The surface this nanobody covers on the bacterial phosphocarrier protein HPr is mostly helical, with leucine and phenylalanine side chains set among charged residues, several of them glutamates. The structures and binding effects described here all come from prediction rather than measurement.

Target sequence: MLERKITIQNKLGIHARPASLLAKEAIKFKSQCFVIKKGNKFNCKSIMSILSMGGKQGEEVSLEILGEDEREAFESLIALFESNFGE

Starting nanobody: QLQLVESGGGLVQAGGSMRLSCAASRNIHGYEVGWHRQAPGKQRELVAKILAILIDYADSVKGRFTISRDNTKNTVYLQMNSLKVEDTAVYYCAALRIRNKETYWGQGTQVTVSS

Predicted structure:
Amino acid sequence: MLERKITIQNKLGIHARPASLLAKEAIKFKSQCFVIKKGNKFNCKSIMSILSMGGKQGEEVSLEILGEDEREAFESLIALFESNFGE
Amino acid sequence: QLQLVESGGGLVQAGGSMRLSCAASRNIHGYEVGWHRQAPGKQRELVAKILAILIDYADSVKGRFTISRDNTKNTVYLQMNSLKVEDTAVYYCAALRIRNKETYWGQGTQVTVSS
């Protein structure tokens, strides 16, 4: 299992576009992928789950990845967060 | 330590198609991979880039060029359609590691479009 704290930098937070990008990338991997906010887990492979998280600029979340391809998934999803989903 | 090898360049008539390949020496999941080109006497310019699901193109190639990646082969492709004489350049593959900003370049492959 791989885990990392991330601070959301997007001015509009994790709105529809970042949520869509995150889900579409996460679905490529076999690993379980979750964002954890205030102790609640949100499935990275579901746009609706990510939107229900409601991540705002400046909020801290954790990315949790577990599975056979967890290293590849971790590197890819972390790169999305660190690039602010291209925004 | 990351090595990039371009292939697929050559001579093609205007209106034709060509596909470039950029083979990486290892997986590139944490990298933004891009194609740049440099025509004689001009500055090197970004053509297309891909990071995970994110893709971006220069305005001059939108609708004609398609960047893609095959993670099982650690390879990024540039499909170039409807080629024009002004697309003539040396095309370079570059990989930027997002975490630390380290950049790696390939050797370049010549693309020549004749009218």
């Amino acid at each position: 299992m791989l885990e990392r704290k991330i601070t959301i930098q997007n001015k509009l937070g994790i709105h529809a576009r970042p949520a869509s990008l995150l889900a579409k990338e996460a679905i490529k991997f076999k690993s379980q992928c979750f964002v954890i906010k205030k102790g609640n887990k949100f499935n990275c492979k579901s746009i609706m789950s990510i939107l229900s998280m409601g991540g705002k600029q400046g909020e801290e979340v954790s990315l949790e990845i577990l599975g056979e391809d967890e290293r590849e998934a971790f590197e890819s999803l972390i790169a999305l967060f660190e690039s602010n989903f291209g925004e | 330590q990351l090595q990039l090898v371009e292939s697929g360049g050559g001579l093609v008539q205007a209106g034709g198609s060509m596909r470039l390949s950029c083979a990486a020496s290892r997986n590139i999941h944490g990298y933004e991979v891009g194609w740049h080109r440099q025509a004689p006497g001009k500055q090197r310019e970004l053509v297309a880039k891909i990071l995970a699901i994110l893709i971006d193109y220069a305005d001059s190639v939108k609708g004609r060029f398609t960047i893609s990646r095959d993670n099982t082969k650690n390879t990024v492709y540039l499909q170039m359609n409807s080629l024009k004489v002004e697309d003539t350049a040396v095309y370079y593959c570059a990989a930027l590691r997002i975490r630390n900003k380290e950049t790696y370049w390939g050797q370049g492959t010549q693309v020549t479009v004749s009218s």

Numbering runs sequentially along each chain, without an antibody scheme. At the start, binder H29 in CDR1 rests against target F29, E72 and S76. In CDR2, A52 meets target E25 and L80, I53 touches target L21 and makes a backbone hydrogen bond to E25, and L54 lies against target L21, L80 and F85. In CDR3, R99 sits near target R4, another positive charge. Mutations always refer to the binder.

## Candidate 1: H29→Y/L54→F

The binder with H29→Y/L54→F is predicted to be a far weaker hit than the starting design. It has no reliable docked position, so neither new ring can be assigned contacts. Phenylalanine may be too bulky for leucine's place against target L21, L80 and F85, but the CDR1 mutation could also contribute.

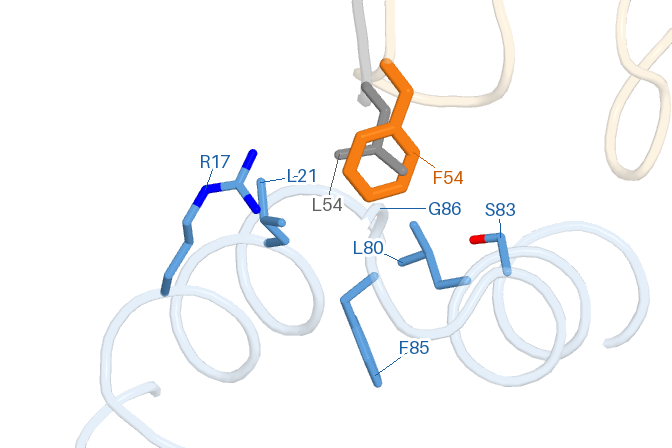
L54→F near target L21, L80 and F85, with the old side chain gray, the new one orange and target residues blue. Each close-up shows one of several predicted models, with close polar atoms joined by dashes; only those that persist from model to model count as bonds in the text.

## Candidate 2: E32→R

E32→R is expected to weaken the complex. Binder E32, in CDR1, has no consistent contact with HPr, and the arginine variant cannot be placed with confidence. The contacts do not explain the cost of this charge reversal.

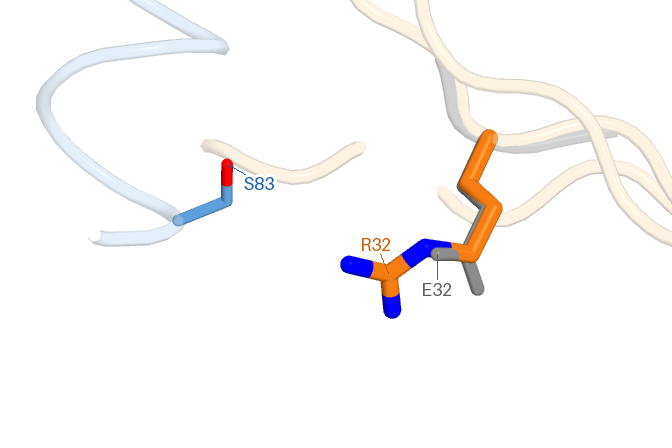
E32→R, shown with target S83.

## Candidate 3: L51→W/R99→K

Built from the running best, the L51→W/R99→K variant is modelled as much the weaker binder. L51 in CDR2 only grazes target A79, L80 and S83, and tryptophan may need more room than that edge offers. Lysine keeps the positive charge that lay near target R4. With no dependable pose for the pair, neither mutation can be singled out.

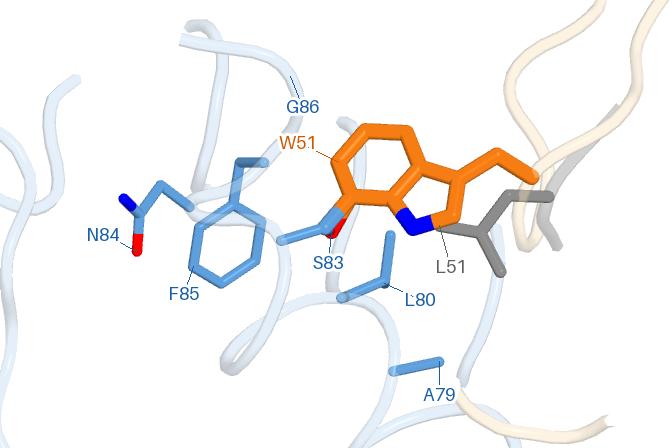
L51→W beside target A79, L80 and S83.

## Candidate 4: A52→V/R99→S

Relative to the running best, A52→V/R99→S is predicted to bind far worse, and its placement is uncertain. Serine removes the like charge near target R4, which sounds helpful. However, valine may crowd the space alanine fills against target E25 and L80, or the arginine may be worth more than it appears.

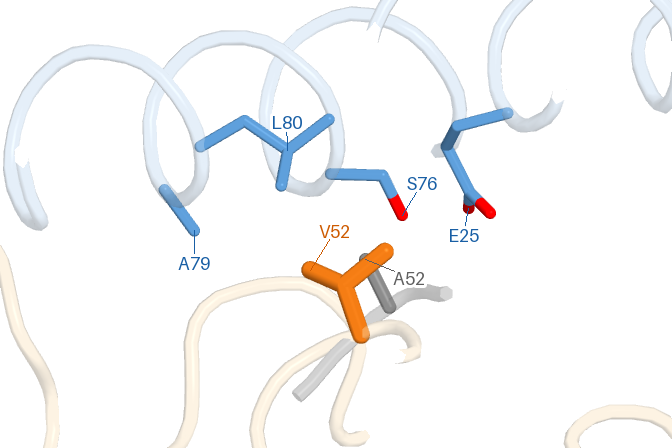
A52→V among target E25, S76, A79 and L80.

## Candidate 5: H29→T/I53→F

With H29→T/I53→F, the computed result is a much weaker hit, lacking a well-defined binding mode. Threonine may fall short of histidine's reach toward target F29 and E72, while phenylalanine may fit poorly beside target L21. The starting design remains the running best.

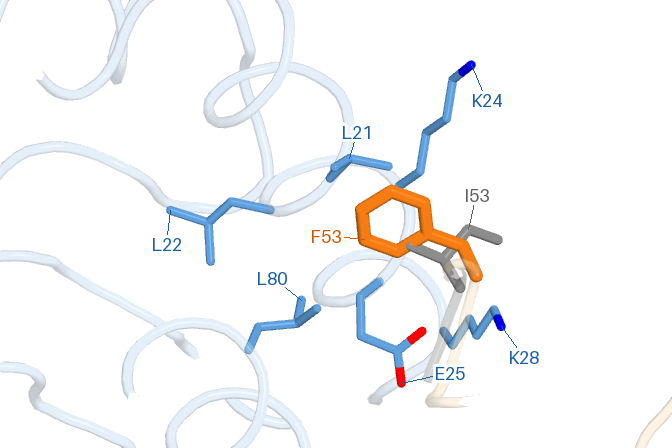
I53→F laid onto the earlier design's pose, near target L21, K24, E25 and K28.

## Candidate 6: H29→F/R97→Y

H29→F/R97→Y is expected to strengthen the complex. The binder's new F29 keeps contact with target F29 and E72, though not S76. In CDR3, R97 had no lasting partner, whereas Y97 lies against target E75 and hydrogen-bonds to it. Binder R99 also gains contact with target I78.

A less polar ring plausibly suits the target's phenylalanine, and tyrosine offers the glutamate both a flat surface and a hydrogen-bond donor. The credit cannot be divided here, and both mutations are carried forward.

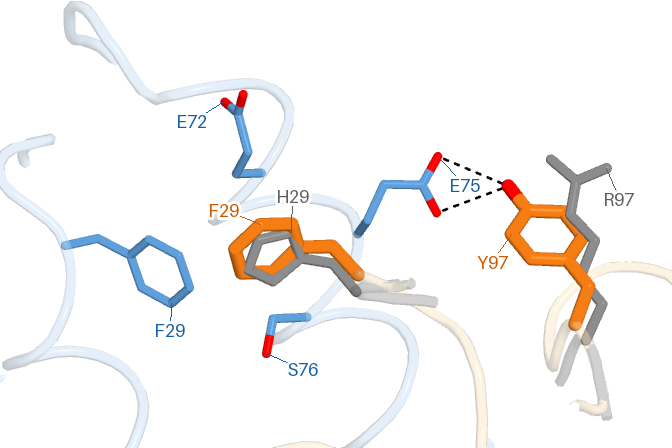
H29→F/R97→Y with target F29, E72, E75 and S76.

## Candidate 7: F29→R/Y97→F

The F29→R/Y97→F variant of the new running best is predicted to be by far the weaker binder. No trustworthy pose emerges. Arginine replaces the ring touching target F29 with a flexible, charged chain, and phenylalanine lacks tyrosine's hydroxyl for bonding to target E75. Either loss could matter.

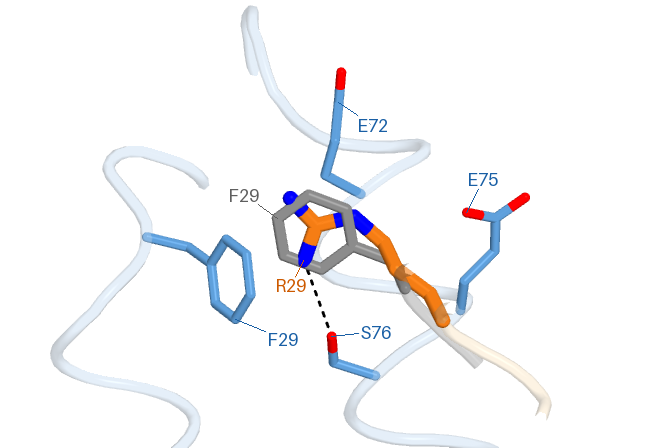
Binder F29→R near target F29, E72, E75 and S76.

## Candidate 8: I53→V

Compared with the running best, I53→V is modelled to bind far better. In this background, both isoleucine and valine touch target L21, K24 and E25 and make the backbone hydrogen bond to E25, so the contacts alone do not explain the gain. Valine keeps the β-branch with one carbon fewer, which may let CDR2 settle more comfortably against the helix. V53 joins the running best.

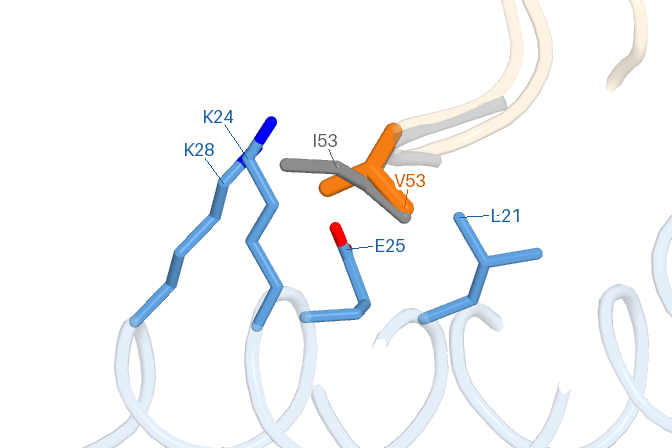
I53→V against target L21, K24, E25 and K28.

## Candidate 9: L54→P

The binder carrying L54→P is a far weaker predicted hit, with no settled position on HPr. Proline gives up leucine's reach toward target L21, L80 and F85. It also removes a backbone NH and restricts the loop, possibly disturbing the neighbouring hydrogen bond from binder V53.

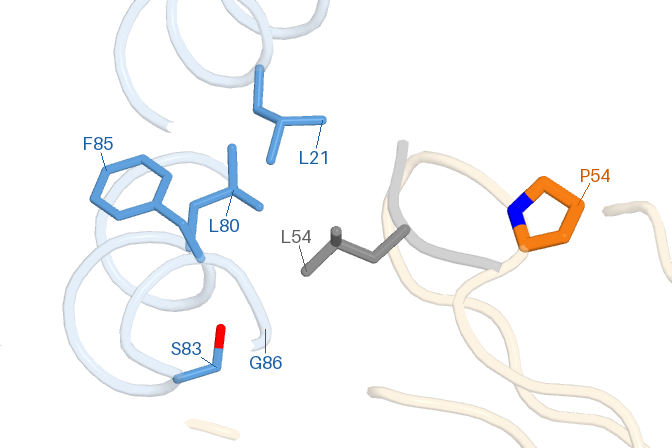
L54→P overlaid on the earlier design's pose, with target L21, L80 and F85.

## Candidate 10: A52→H/L54→Y

A52→H/L54→Y is expected to weaken the complex greatly. The original alanine and leucine both touch target L80, and two larger, partly polar rings may overfill that region. This remains an inference, since the variant's own contacts cannot be established.

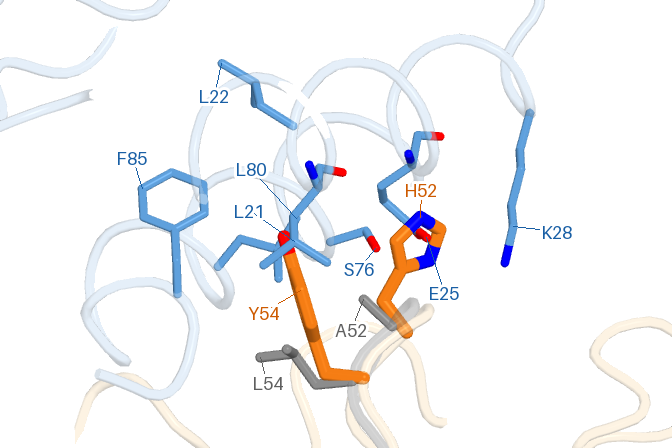
A52→H/L54→Y placed on the earlier design's pose, around target L21, E25, L80 and F85.

## Candidate 11: I98→V

The I98→V variant is computed to bind about as well as the running best. I98 in CDR3 touches target A79 and E82. Valine keeps only A79, while binder L51 picks up contact with that same alanine. These small shifts may offset each other, and the running best keeps I98.

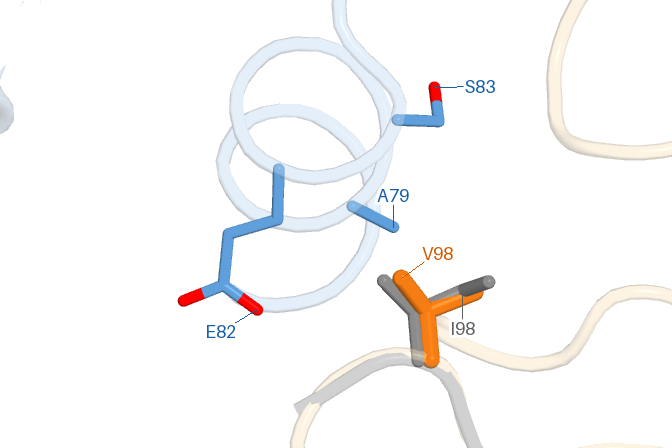
I98→V beside target A79, E82 and S83.

## Candidate 12: Y97→I

Relative to the running best, Y97→I is predicted to bind worse. Isoleucine retains neither the hydrogen bond nor the packing with target E75. Its neighbours change too: binder I98 loses target A79, and binder R99 gives up target I78 and a salt bridge to E75, pairing with E82 instead. This single mutation suggests that tyrosine helps position the adjoining CDR3 residues as well as making its own contacts.

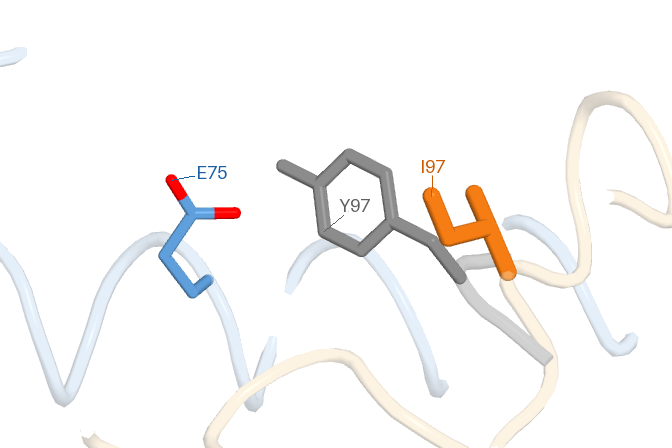
Y97→I, shown with target E75.

## Candidate 13: L54→Y/I98→L

With L54→Y/I98→L, the binder is modelled as a much weaker hit and cannot be reliably placed. Tyrosine again brings a ring and a hydroxyl to the position facing target L21, L80 and F85, a plausible mismatch. Still, leucine reshapes the side chain that met target A79 and E82, so it may share the cost.

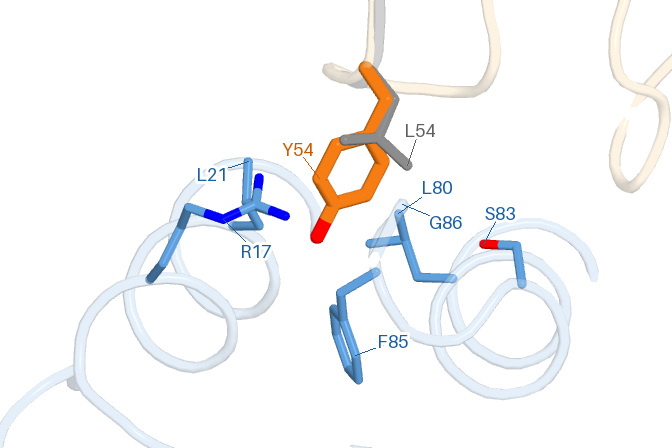
L54→Y superimposed on the earlier design's pose, near target L21, L80 and F85.

## Candidate 14: L51→Y

L51→Y is expected to weaken the complex sharply, leaving the binding mode unresolved. This time a large aromatic residue at binder position 51 is tested alone. Leucine's light contact near target A79 and S83 apparently does not mean there is room to fill, though an effect on loop shape is also possible.

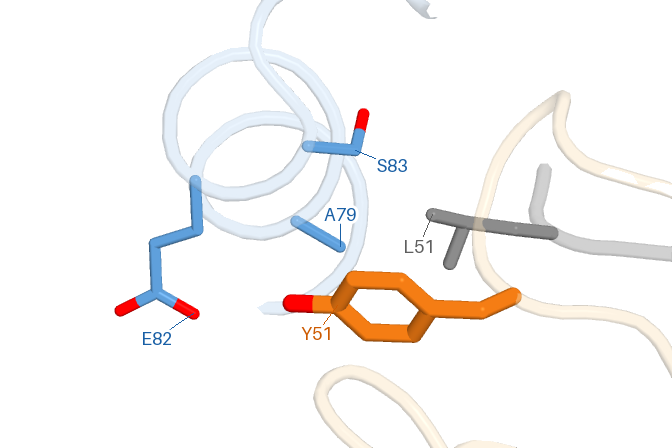
L51→Y near target A79, E82 and S83.

## Candidate 15: V53→I/Y97→R

The V53→I/Y97→R variant, which restores two starting residues, is predicted to bind far more weakly than the running best. I53 keeps target L21, K24 and the backbone hydrogen bond, but loses its packing against E25. R97 finds no stable partner, and binder R99 loses both its salt bridge to target E75 and its contact with I78. This agrees with candidates 8 and 12, and shows that a nearby glutamate does not guarantee arginine a salt bridge.

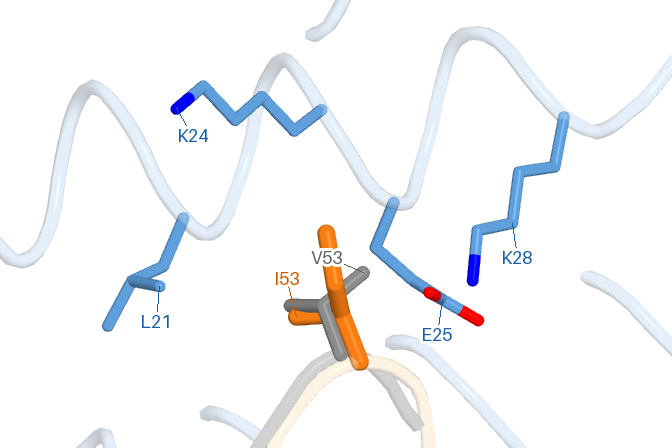
V53→I alongside target L21, K24, E25 and K28.

## Candidate 16: F29→L/L54→D

Against the running best, F29→L/L54→D is computed to bind far worse, with no convincing pose. Aspartate would put a charge against hydrophobic target L21, L80 and F85, probably shedding water without a compensating partner. Leucine also removes the binder's ring beside target F29, so the cause is not isolated.

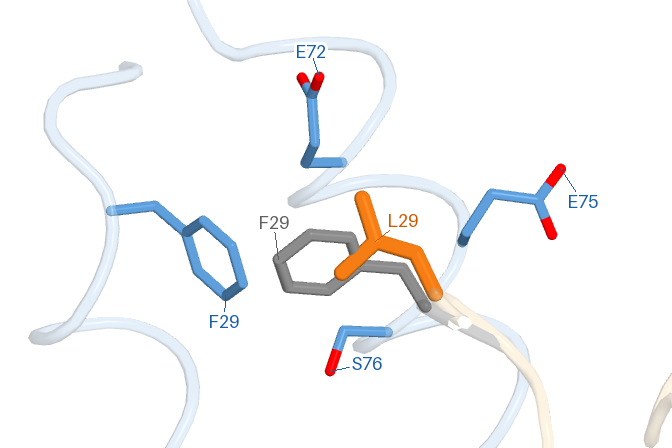
Binder F29→L laid onto the earlier design's pose, with target F29, E72, E75 and S76.

## Candidate 17: A52→R/V53→Y

The binder with A52→R/V53→Y is a far weaker hit in the prediction, and its position on HPr is unclear. Arginine could in principle pair with target E25. However, both mutations greatly enlarge residues lying against the target, around L21, K24, E25 and L80, so crowding is a reasonable guess.

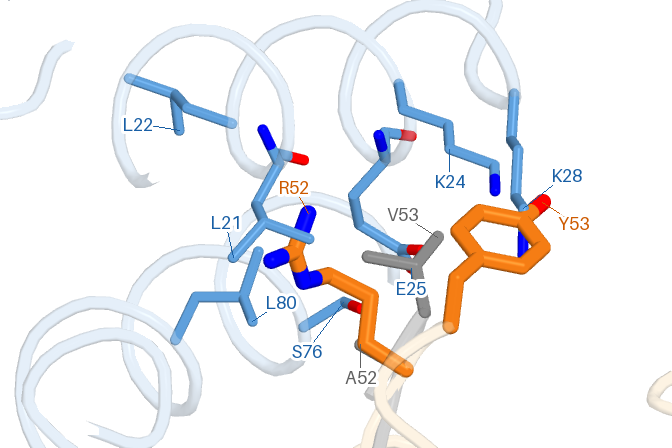
A52→R/V53→Y overlaid on the earlier design's pose, near target L21, K24, E25 and L80.

## Candidate 18: L54→I/D56→N

L54→I/D56→N is expected to strengthen the complex. Isoleucine meets target L21, L80 and F85 just as leucine did, and neither aspartate nor asparagine at CDR2 position 56 makes a persistent contact. The contacts therefore leave the gain unexplained. Different branching may improve the fit, or losing a negative charge may help near a glutamate-rich surface. Both mutations are kept.

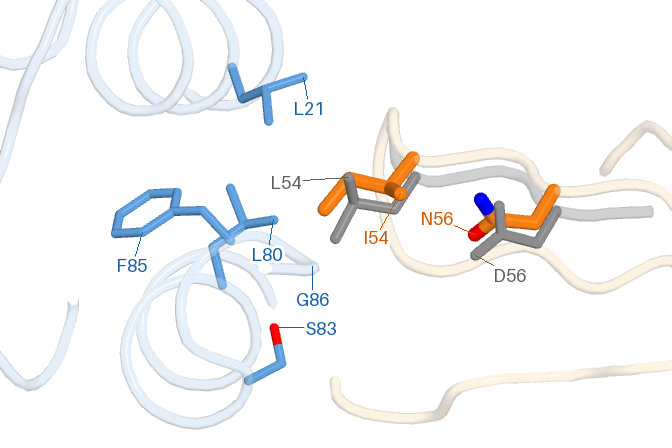
L54→I/D56→N with target L21, L80, S83 and F85.

## The overall best

Candidate 18 is the overall best. It carries H29→F/I53→V/L54→I/D56→N/R97→Y, has a confidently modelled interface, and is predicted to bind far better than the starting nanobody.

Final sequence: QLQLVESGGGLVQAGGSMRLSCAASRNIFGYEVGWHRQAPGKQRELVAKILAVIINYADSVKGRFTISRDNTKNTVYLQMNSLKVEDTAVYYCAALYIRNKETYWGQGTQVTVSS

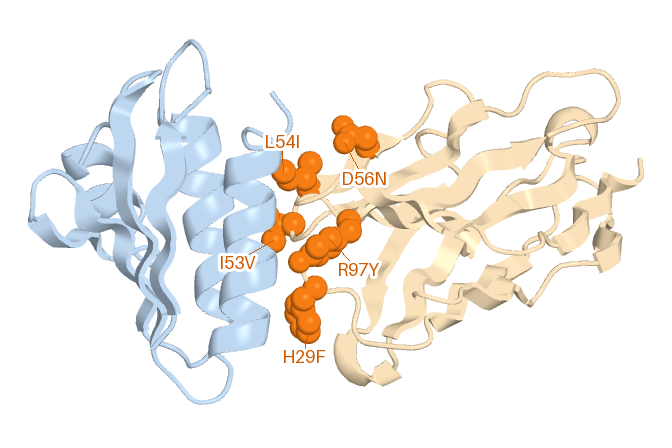
The whole final complex, with the target pale blue, the binder pale orange and side chains that differ from the start as orange spheres.

## What this target wants

In CDR2, the predictions favor compact aliphatic side chains: alanine at 52 against target E25 and L80, valine at 53 against target L21, K24 and E25 with its backbone hydrogen bond intact, and isoleucine or leucine at 54 against target L21, L80 and F85. The advantage of I54 is seen only together with binder N56.

Aromatic residues are favored elsewhere, with phenylalanine at binder position 29 against target F29 and E72, and tyrosine at 97 hydrogen-bonding to target E75. Only the tyrosine is supported by a single-mutation comparison. Binder position 98 accepts isoleucine or valine over target A79, and binder R99 reaches target E75 and I78 despite the nearby positive charge of R4.

The predictions argue against large rings at binder position 51, proline at 54, and giving up the tyrosine at 97. Bulky or charged replacements across 52 to 54 also fare badly, although all were tested in pairs. On this surface, small adjustments to CDR2 side-chain shape look more promising than added bulk.